# Designing an antibody against an Anaerobacillus thioredoxin-like protein

How does an antibody grip a surface that is already comfortable in water? Our target is a thioredoxin-like fold domain-containing protein from Anaerobacillus, and the site consists largely of helices rich in glutamate and lysine, beside a short loop. Covering charged groups costs them their water, so a binder must offer something in exchange.

The target sequence: MQIKLLVTTCINCKIFEKRLLEAIETKGIYANIERIDYLPDVLKFGVVYTPALVVNGQVVSSGKLLSTEDICRLIH

The starting antibody Fv: VH: EVQLQQSGAELVKPGASVKLSCTSSGFTYTGSSVQWVKQRPEEGLEWIGRILPEVLYAKYDPKFQGKATITVDTSSNTAYLQLNSLTSEDTALYYCTRWVFGSKPYRSYWGQGTLVTVSA VL: DIQMTQSPASLSASVGETVTITCRASGNIDGYYSWFQQKQGKSPQLLVYSNSKLADGVPSRFSGSGSGTQYSLKINSLQPEDFGTYYCQHLGPKGYTFGGGTKLEIK

This is the structural model for those sequences.
Amino acid sequence: MQIKLLVTTCINCKIFEKRLLEAIETKGIYANIERIDYLPDVLKFGVVYTPALVVNGQVVSSGKLLSTEDICRLIH
Amino acid sequence: EVQLQQSGAELVKPGASVKLSCTSSGFTYTGSSVQWVKQRPEEGLEWIGRILPEVLYAKYDPKFQGKATITVDTSSNTAYLQLNSLTSEDTALYYCTRWVFGSKPYRSYWGQGTLVTVSA
Amino acid sequence: DIQMTQSPASLSASVGETVTITCRASGNIDGYYSWFQQKQGKSPQLLVYSNSKLADGVPSRFSGSGSGTQYSLKINSLQPEDFGTYYCQHLGPKGYTFGGGTKLEIK
């Protein structure tokens, strides 16, 4: 599983990153995780707001501060 | 190959504090946690807590809130467990374990355990 | 808070038998189950994670299953090297909790 976390310096991005890593640990997912914080690269995914989550090339969340449990449902 | 080396056995007096270490070698970054587990003689495993080093996010079992503090020094790949206000109930073998979920193979890695003995 | 009841506390079985170890949570819990094996004098080792996924190198005779508040570890065709103590662990929003353990003795 390939996971890309699209972020800026926002507070919600920091909280989301903690919850993402917690979700991966809790679910026991074998995943390759890439943090993308260079704005031109972030914009290539067509997202307007961060944090955004990309799973296997698909944007599955954008501009939302999801719970750890909700993130678990998105990372299959 | 990931290897976890824990600090040596501790003999301490009631009321003191102790700081145990767990140093990782041969690992790759991404998708890891460091957890601490207690095992008293002839008893089962107790989860103390874990830290996510990438984001310095620690979580503890409620029984260990205030008793235990987990920290990490990422430059040396070393995690620490500090135990405060020691009593005879803290006499146990303490394991560190790392779960690496960003690379293959998926498995848990365990240190050899550190025996802490609290004796008057 | 959440208690994990693991049963049986001990059991004896012969090589070739199938055994099942059960872990039950005391209340409604979100999360995922893992199973560990600990041989005497050794560190624990992960067998099953994410309810039913086998850790790397674990033989297919081990399987995890369950739903809701009850999860089980099944060992088909028990081998001599399966002797030891087995622990379930629940990984949930309030923390992680080990079951009390099951000591498996080979007859």

Every structure and outcome here is a computational prediction about the interface, and none is measured. Numbering runs sequentially along each chain, without an antibody scheme.

At the start, heavy-chain Arg50 forms salt bridges with target Glu22 and Glu25, while heavy-chain Leu52 and Val55 cover target Leu21. The light chain lies over target Thr26 to Gly28. We compare each mutant with the parent sequence, meaning the best design so far.

Mutant 1. We begin with light-chain Y32I and L91S, and predicted binding heads sharply downward. In the parent sequence, Tyr32 rests against target Thr26, Lys27 and Cys72, and Leu91 also meets Thr26. The mutant cannot be placed reliably. Smaller side chains plausibly leave this patch uncovered, though we cannot divide the blame.

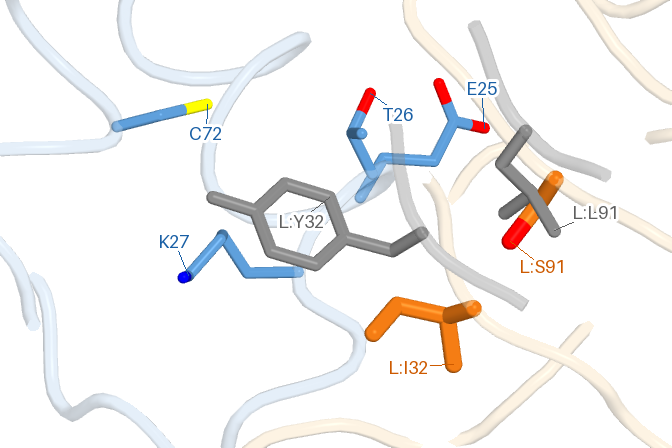
Light-chain Y32I and L91S, with old side chains gray, new ones orange, and target Glu25, Thr26, Lys27 and Cys72 blue. Dashes in these pictures mark polar contacts in a single prediction; the text goes by what most predictions agree on, which may be fewer bonds.

Mutant 2. The variant with heavy-chain E54D and Y106F and light-chain Y96G is one to drop, predicted to bind far worse. Originally, Glu54 grazes target Leu21, Tyr106 lies on target Gly28, and Tyr96 hydrogen-bonds to target Glu25. No dependable complex emerges, but glycine removes both the ring and hydroxyl of Tyr96, making it a reasonable suspect.

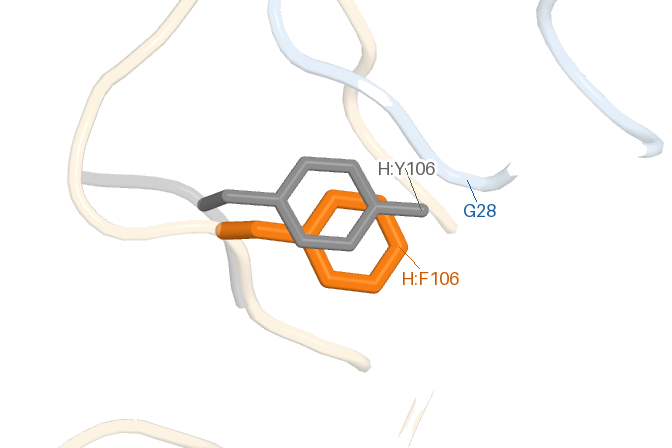
Heavy-chain Y106F beside target Gly28.

Mutant 3. Following heavy-chain S103G and light-chain Y33L, computed affinity turns out much lower. Ser103 only brushes target Tyr30, Tyr33 has no lasting target contact, and the mutant's placement is uncertain. The contacts do not explain this result; altered loop shape is one possibility.

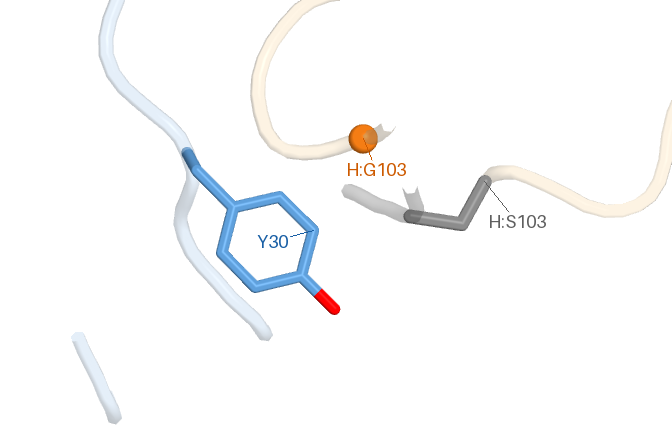
Heavy-chain S103G beside target Tyr30.

Mutant 4. Under heavy-chain Q35E and G102R and light-chain Y96F, modelled affinity moves downward. Gln35 sits at the edge of target Glu25, and Gly102 skims target Tyr30 to Asn32. Without a trustworthy new structure, we can only infer that Glu25 suffers from gaining an acidic neighbour while losing the Tyr96 hydroxyl, or that arginine crowds the interface.

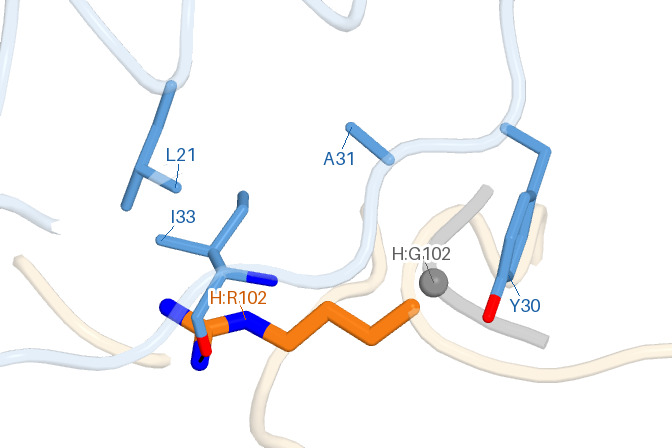
Heavy-chain G102R with target Leu21, Tyr30, Ala31 and Ile33.

Mutant 5. With heavy-chain R50T and L52F, predicted engagement fades markedly. Threonine cannot replace the salt bridges from Arg50 to target Glu22 and Glu25, and phenylalanine may be too bulky where Leu52 meets target Leu21 and Glu22. Either could matter, since the new arrangement is unresolved.

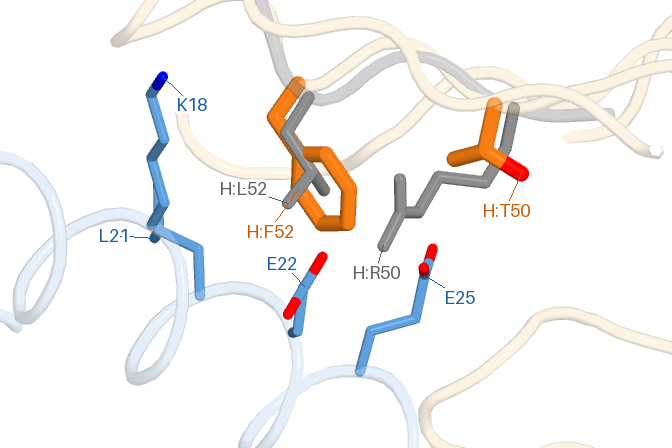
Heavy-chain R50T and L52F with target Lys18, Leu21, Glu22 and Glu25.

Mutant 6. For heavy-chain V55L and light-chain Y32D, the direction of predicted binding is steeply downward. Val55 fits against target Glu17, Lys18 and Leu21, and leucine changes that shape. Aspartate replaces the broad ring over target Thr26, Lys27 and Cys72 with a small charge that is probably costly to bury. No convincing complex is available to check this.

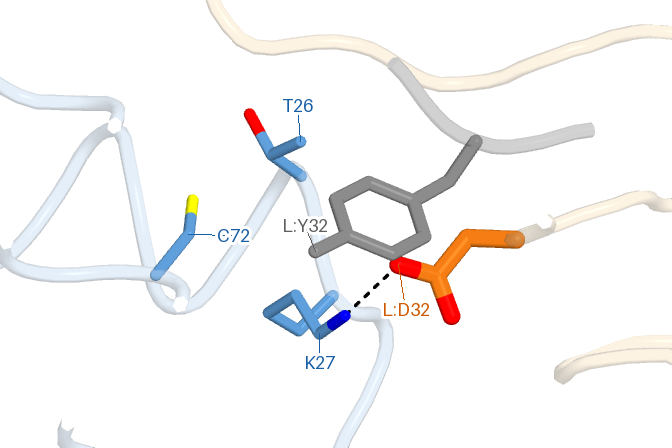
Light-chain Y32D with target Thr26, Lys27 and Cys72.

Mutant 7. Heavy-chain Q35R and S103D with light-chain S50P make a variant we discard, expected to bind far worse. The two heavy-chain positions have only glancing contacts, whereas Ser50 hydrogen-bonds to the backbone of target Lys27. Proline lacks that hydroxyl and constrains the loop, which may contribute, although the mutant's position remains unclear.

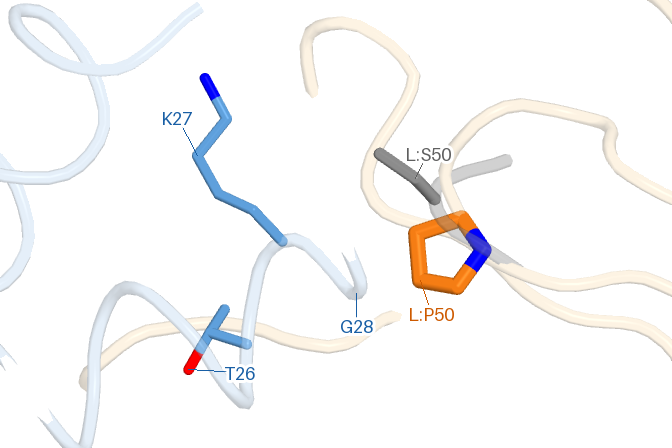
Light-chain S50P with target Thr26, Lys27 and Gly28.

Mutant 8. After light-chain Y32Q and L91N, computed affinity comes out far lower. We again lose the original ring and leucine around target Thr26, and again obtain no reliable binding geometry. Apparently a pair of amides serves this patch no better than isoleucine and serine.

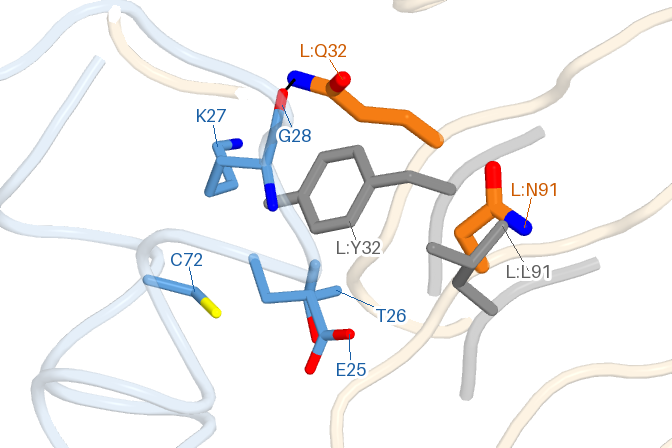
Light-chain Y32Q and L91N with target Glu25 to Gly28 and Cys72.

Mutant 9. Under heavy-chain Y57D and light-chain Y96K, predicted affinity falls. Tyr57 lies against target Lys18 and Glu22; aspartate gains a salt bridge to the first but brings like charge near the second. Lys96 loses the tyrosine's hold on target Glu25. The antibody shifts, bringing heavy-chain Tyr29 onto target Glu17 and Leu21 as heavy-chain Val55 leaves them. The new contacts seem insufficient compensation.

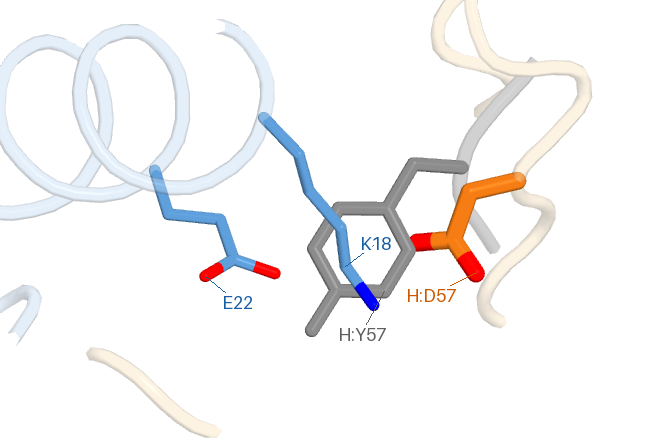
Heavy-chain Y57D with target Lys18 and Glu22.

Mutant 10. With heavy-chain K104R and P105G, engagement is predicted to intensify, and both mutations enter the parent sequence. Neither new residue holds the target steadily, and the backbone hydrogen bond from Lys104 to target Tyr30 disappears. The gains lie elsewhere. Heavy-chain Tyr106 bonds to the backbone of target Ile29, heavy-chain Ser33 adds a backbone hydrogen bond with target Glu25, and heavy-chain Phe101 moves from target Ile24 and Glu25 onto Tyr30. Perhaps the pair lets the third heavy-chain loop settle differently.

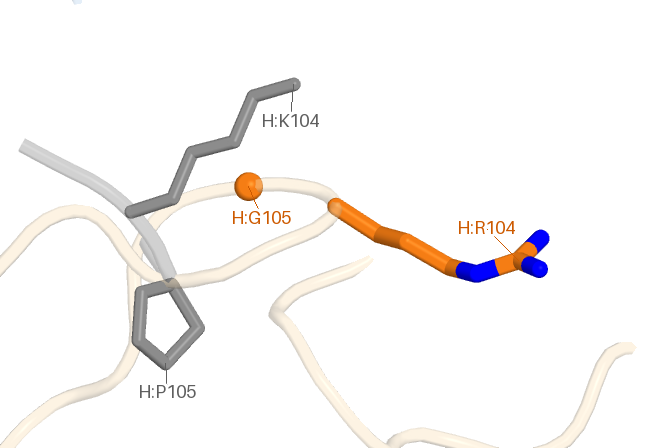
Heavy-chain K104R and P105G, with the old binder laid onto the new pose and no target residue near enough to draw.

Mutant 11. For heavy-chain A58I and Y106F with light-chain Y96K, predicted binding points downward. Ile58 makes no stable contact. Phe106 still covers target Gly28 to Tyr30 but loses the hydrogen bond to the Ile29 backbone. Lys96 trades tyrosine's hydrogen bond and packing for a salt bridge with target Glu25, while heavy-chain Ser33 loses its backbone bond there. An added charge pair apparently cannot repay these losses.

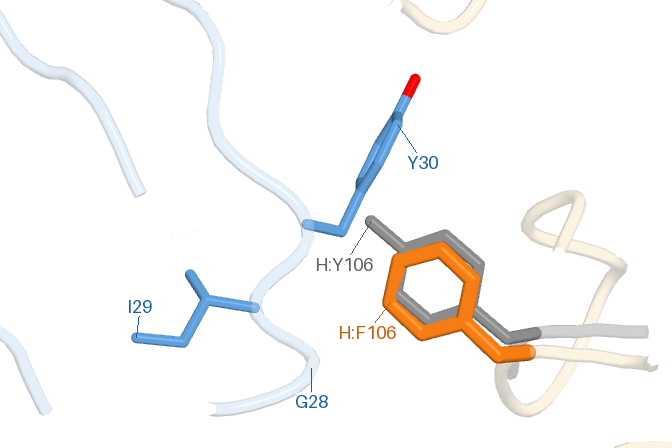
Heavy-chain Y106F with target Gly28, Ile29 and Tyr30.

Mutant 12. The variant carrying heavy-chain Y57D and light-chain Y96T is set aside, with much weaker predicted binding. It gives up rings that contact target Lys18, Glu22 and Glu25, and finds no well-defined placement. Threonine is probably too short to reach Glu25, and aspartate may again repel Glu22.

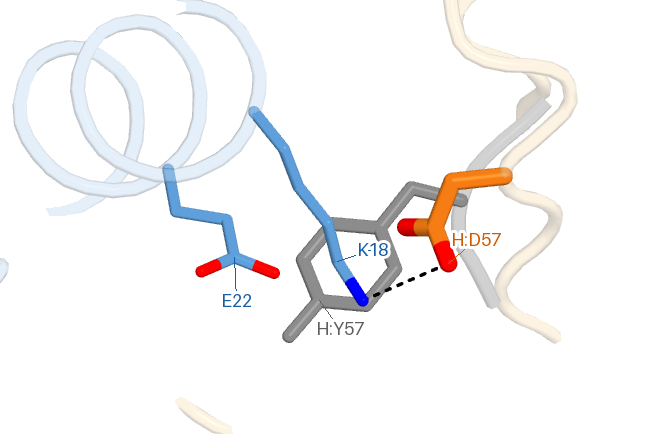
Heavy-chain Y57D beside target Lys18 and Glu22.

Mutant 13. Following heavy-chain L52I and light-chain L91R and P93F, computed affinity turns out higher, and all three join the parent sequence. Leu91 has by now only marginal contact, but arginine forms a salt bridge with target Glu25, bonds to its backbone and lies against Thr26. Heavy-chain Arg50 meanwhile releases Glu25. Where Pro93 meets only target Glu69, phenylalanine also reaches Thr26, Thr68 and Cys72. Ile52 keeps leucine's contacts. Charge pairing and broader packing plausibly both help, though no mutation is isolated.

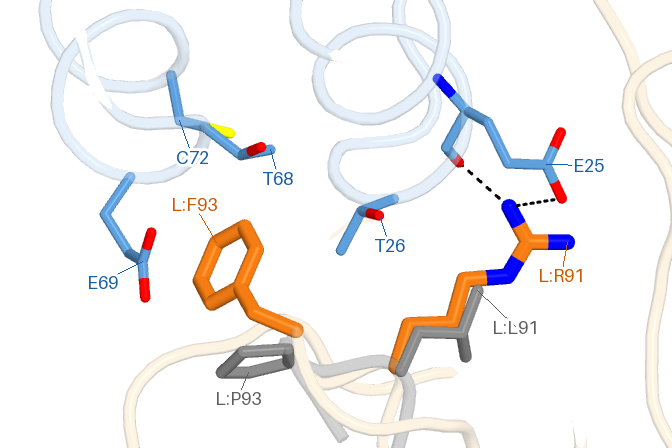
Light-chain L91R and P93F with target Glu25, Thr26, Thr68, Glu69 and Cys72.

Mutant 14. Under heavy-chain F101P and S103E and light-chain F93V, modelled affinity declines. Pro101 still meets target Tyr30, Glu103 grazes it, and heavy-chain Gly102 gains a backbone hydrogen bond to it. Val93, however, keeps only target Thr68 and Glu69, losing Thr26 and Cys72. That suggests the ring's reach matters.

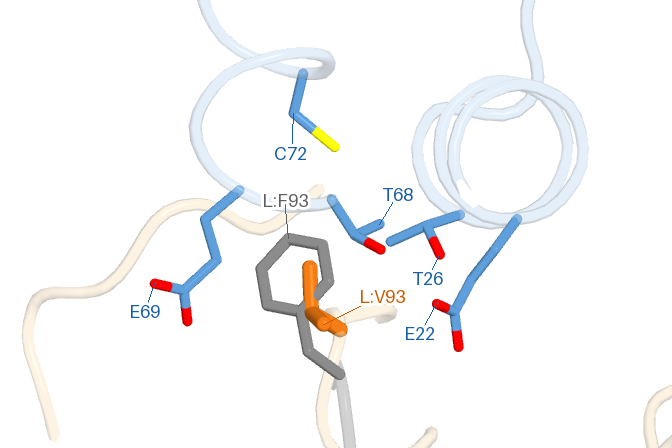
Light-chain F93V with target Glu22, Thr26, Thr68, Glu69 and Cys72.

Mutant 15. With heavy-chain E54S and light-chain G92D, engagement is expected to fade. Before and after, these positions merely brush target Leu21 and Thr26, respectively, so their own contacts explain little. The cost may be indirect, since heavy-chain Ser33 loses packing against target Glu25, and heavy-chain Ile52 against target Glu22.

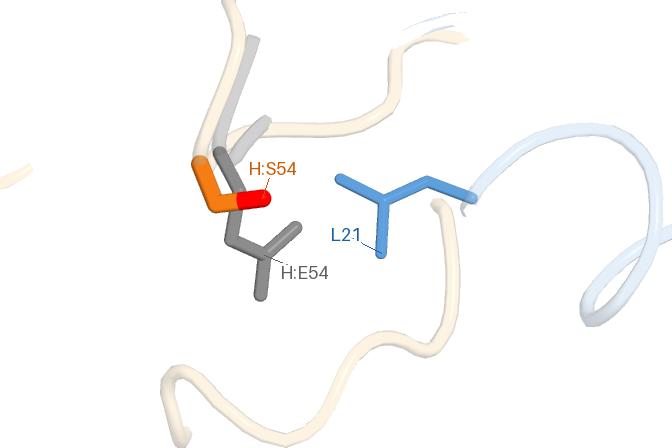
Heavy-chain E54S beside target Leu21.

Mutant 16. For heavy-chain Y57Q with light-chain Y32H and S50G, predicted binding runs sharply downward. Gln57 leaves target Lys18 and scarcely reaches Glu22, while heavy-chain Ile52 exchanges target Leu21 for Glu25. Gly50 loses serine's bond to the target Lys27 backbone. His32 does bond to the backbones of target Thr26 and Lys27, but no longer packs against Thr26. Together, the losses seem to outweigh those new bonds.

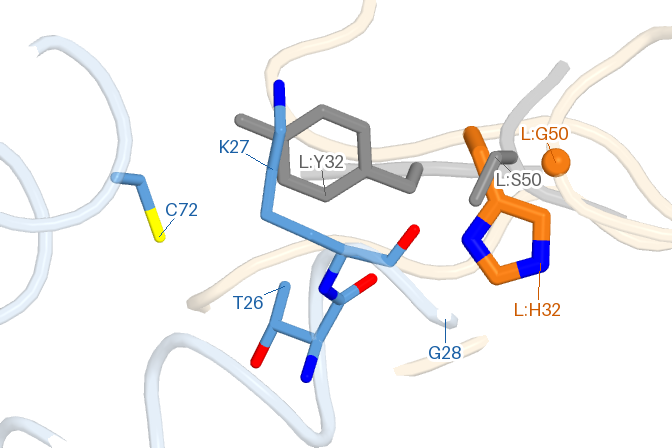
Light-chain Y32H and S50G with target Thr26, Lys27, Gly28 and Cys72.

Mutant 17. The variant with heavy-chain S33Y and Y106W and light-chain D30H is dropped, predicted to bind worse. Tyr33 touches target Glu25 without serine's hydrogen bonds, and that glutamate's salt bridge passes from light-chain Arg91 to heavy-chain Arg50. Trp106 bonds to the backbone of target Gly28 instead of Ile29. His30 exchanges a salt bridge with target Arg73 for a hydrogen bond to Glu69. Disturbing the network around Glu25 is one plausible cost.

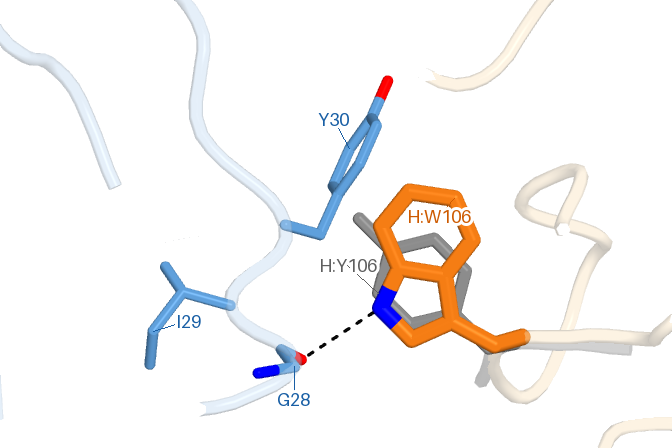
Heavy-chain Y106W with target Gly28, Ile29 and Tyr30.

The best design overall is therefore mutant 13, carrying heavy-chain L52I, K104R and P105G and light-chain L91R and P93F. It is predicted to bind far better than the start, with moderate confidence in the modelled interface.

Its sequence: VH: EVQLQQSGAELVKPGASVKLSCTSSGFTYTGSSVQWVKQRPEEGLEWIGRIIPEVLYAKYDPKFQGKATITVDTSSNTAYLQLNSLTSEDTALYYCTRWVFGSRGYRSYWGQGTLVTVSA VL: DIQMTQSPASLSASVGETVTITCRASGNIDGYYSWFQQKQGKSPQLLVYSNSKLADGVPSRFSGSGSGTQYSLKINSLQPEDFGTYYCQHRGFKGYTFGGGTKLEIK

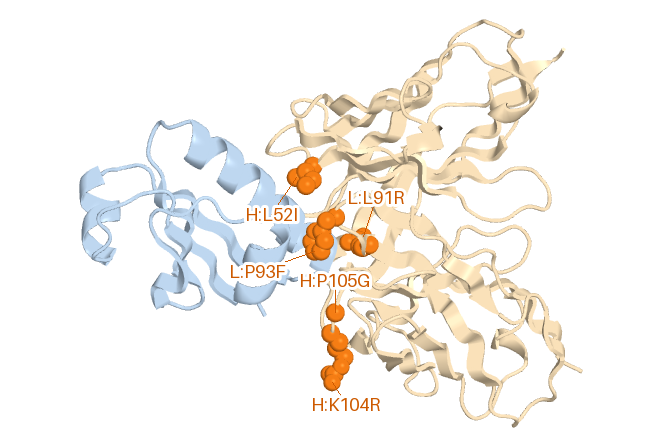
The final complex, with the target pale blue, the binder pale orange, and side chains that differ from the start as orange spheres.

So what does this target want? The predictions favor positive charges and hydrogen-bond donors around its central glutamates: heavy-chain Arg50 and Lys59 for target Glu22, and heavy-chain Ser33 with light-chain Arg91 and Tyr96 for target Glu25. At the edge, light-chain Asp30 pairs with target Arg73.

Around those charges, they favor close packing. Aliphatic heavy-chain Ile52 and Val55 cover target Leu21, heavy-chain Tyr57 spans target Lys18 and Glu22, and the rings of light-chain Tyr32 and Phe93 flank target Thr26. Hydroxyls on light-chain Ser50 and heavy-chain Tyr106 suit the target's loop backbone, and the heavy-chain Arg104 and Gly105 pair appears to help indirectly.

Because the mutations come in groups, these individual preferences remain inferences. Still, the predictions consistently disfavor combinations that shrink the contacting aromatic residues, remove those hydroxyls, or add acidic side chains beside this already glutamate-rich surface.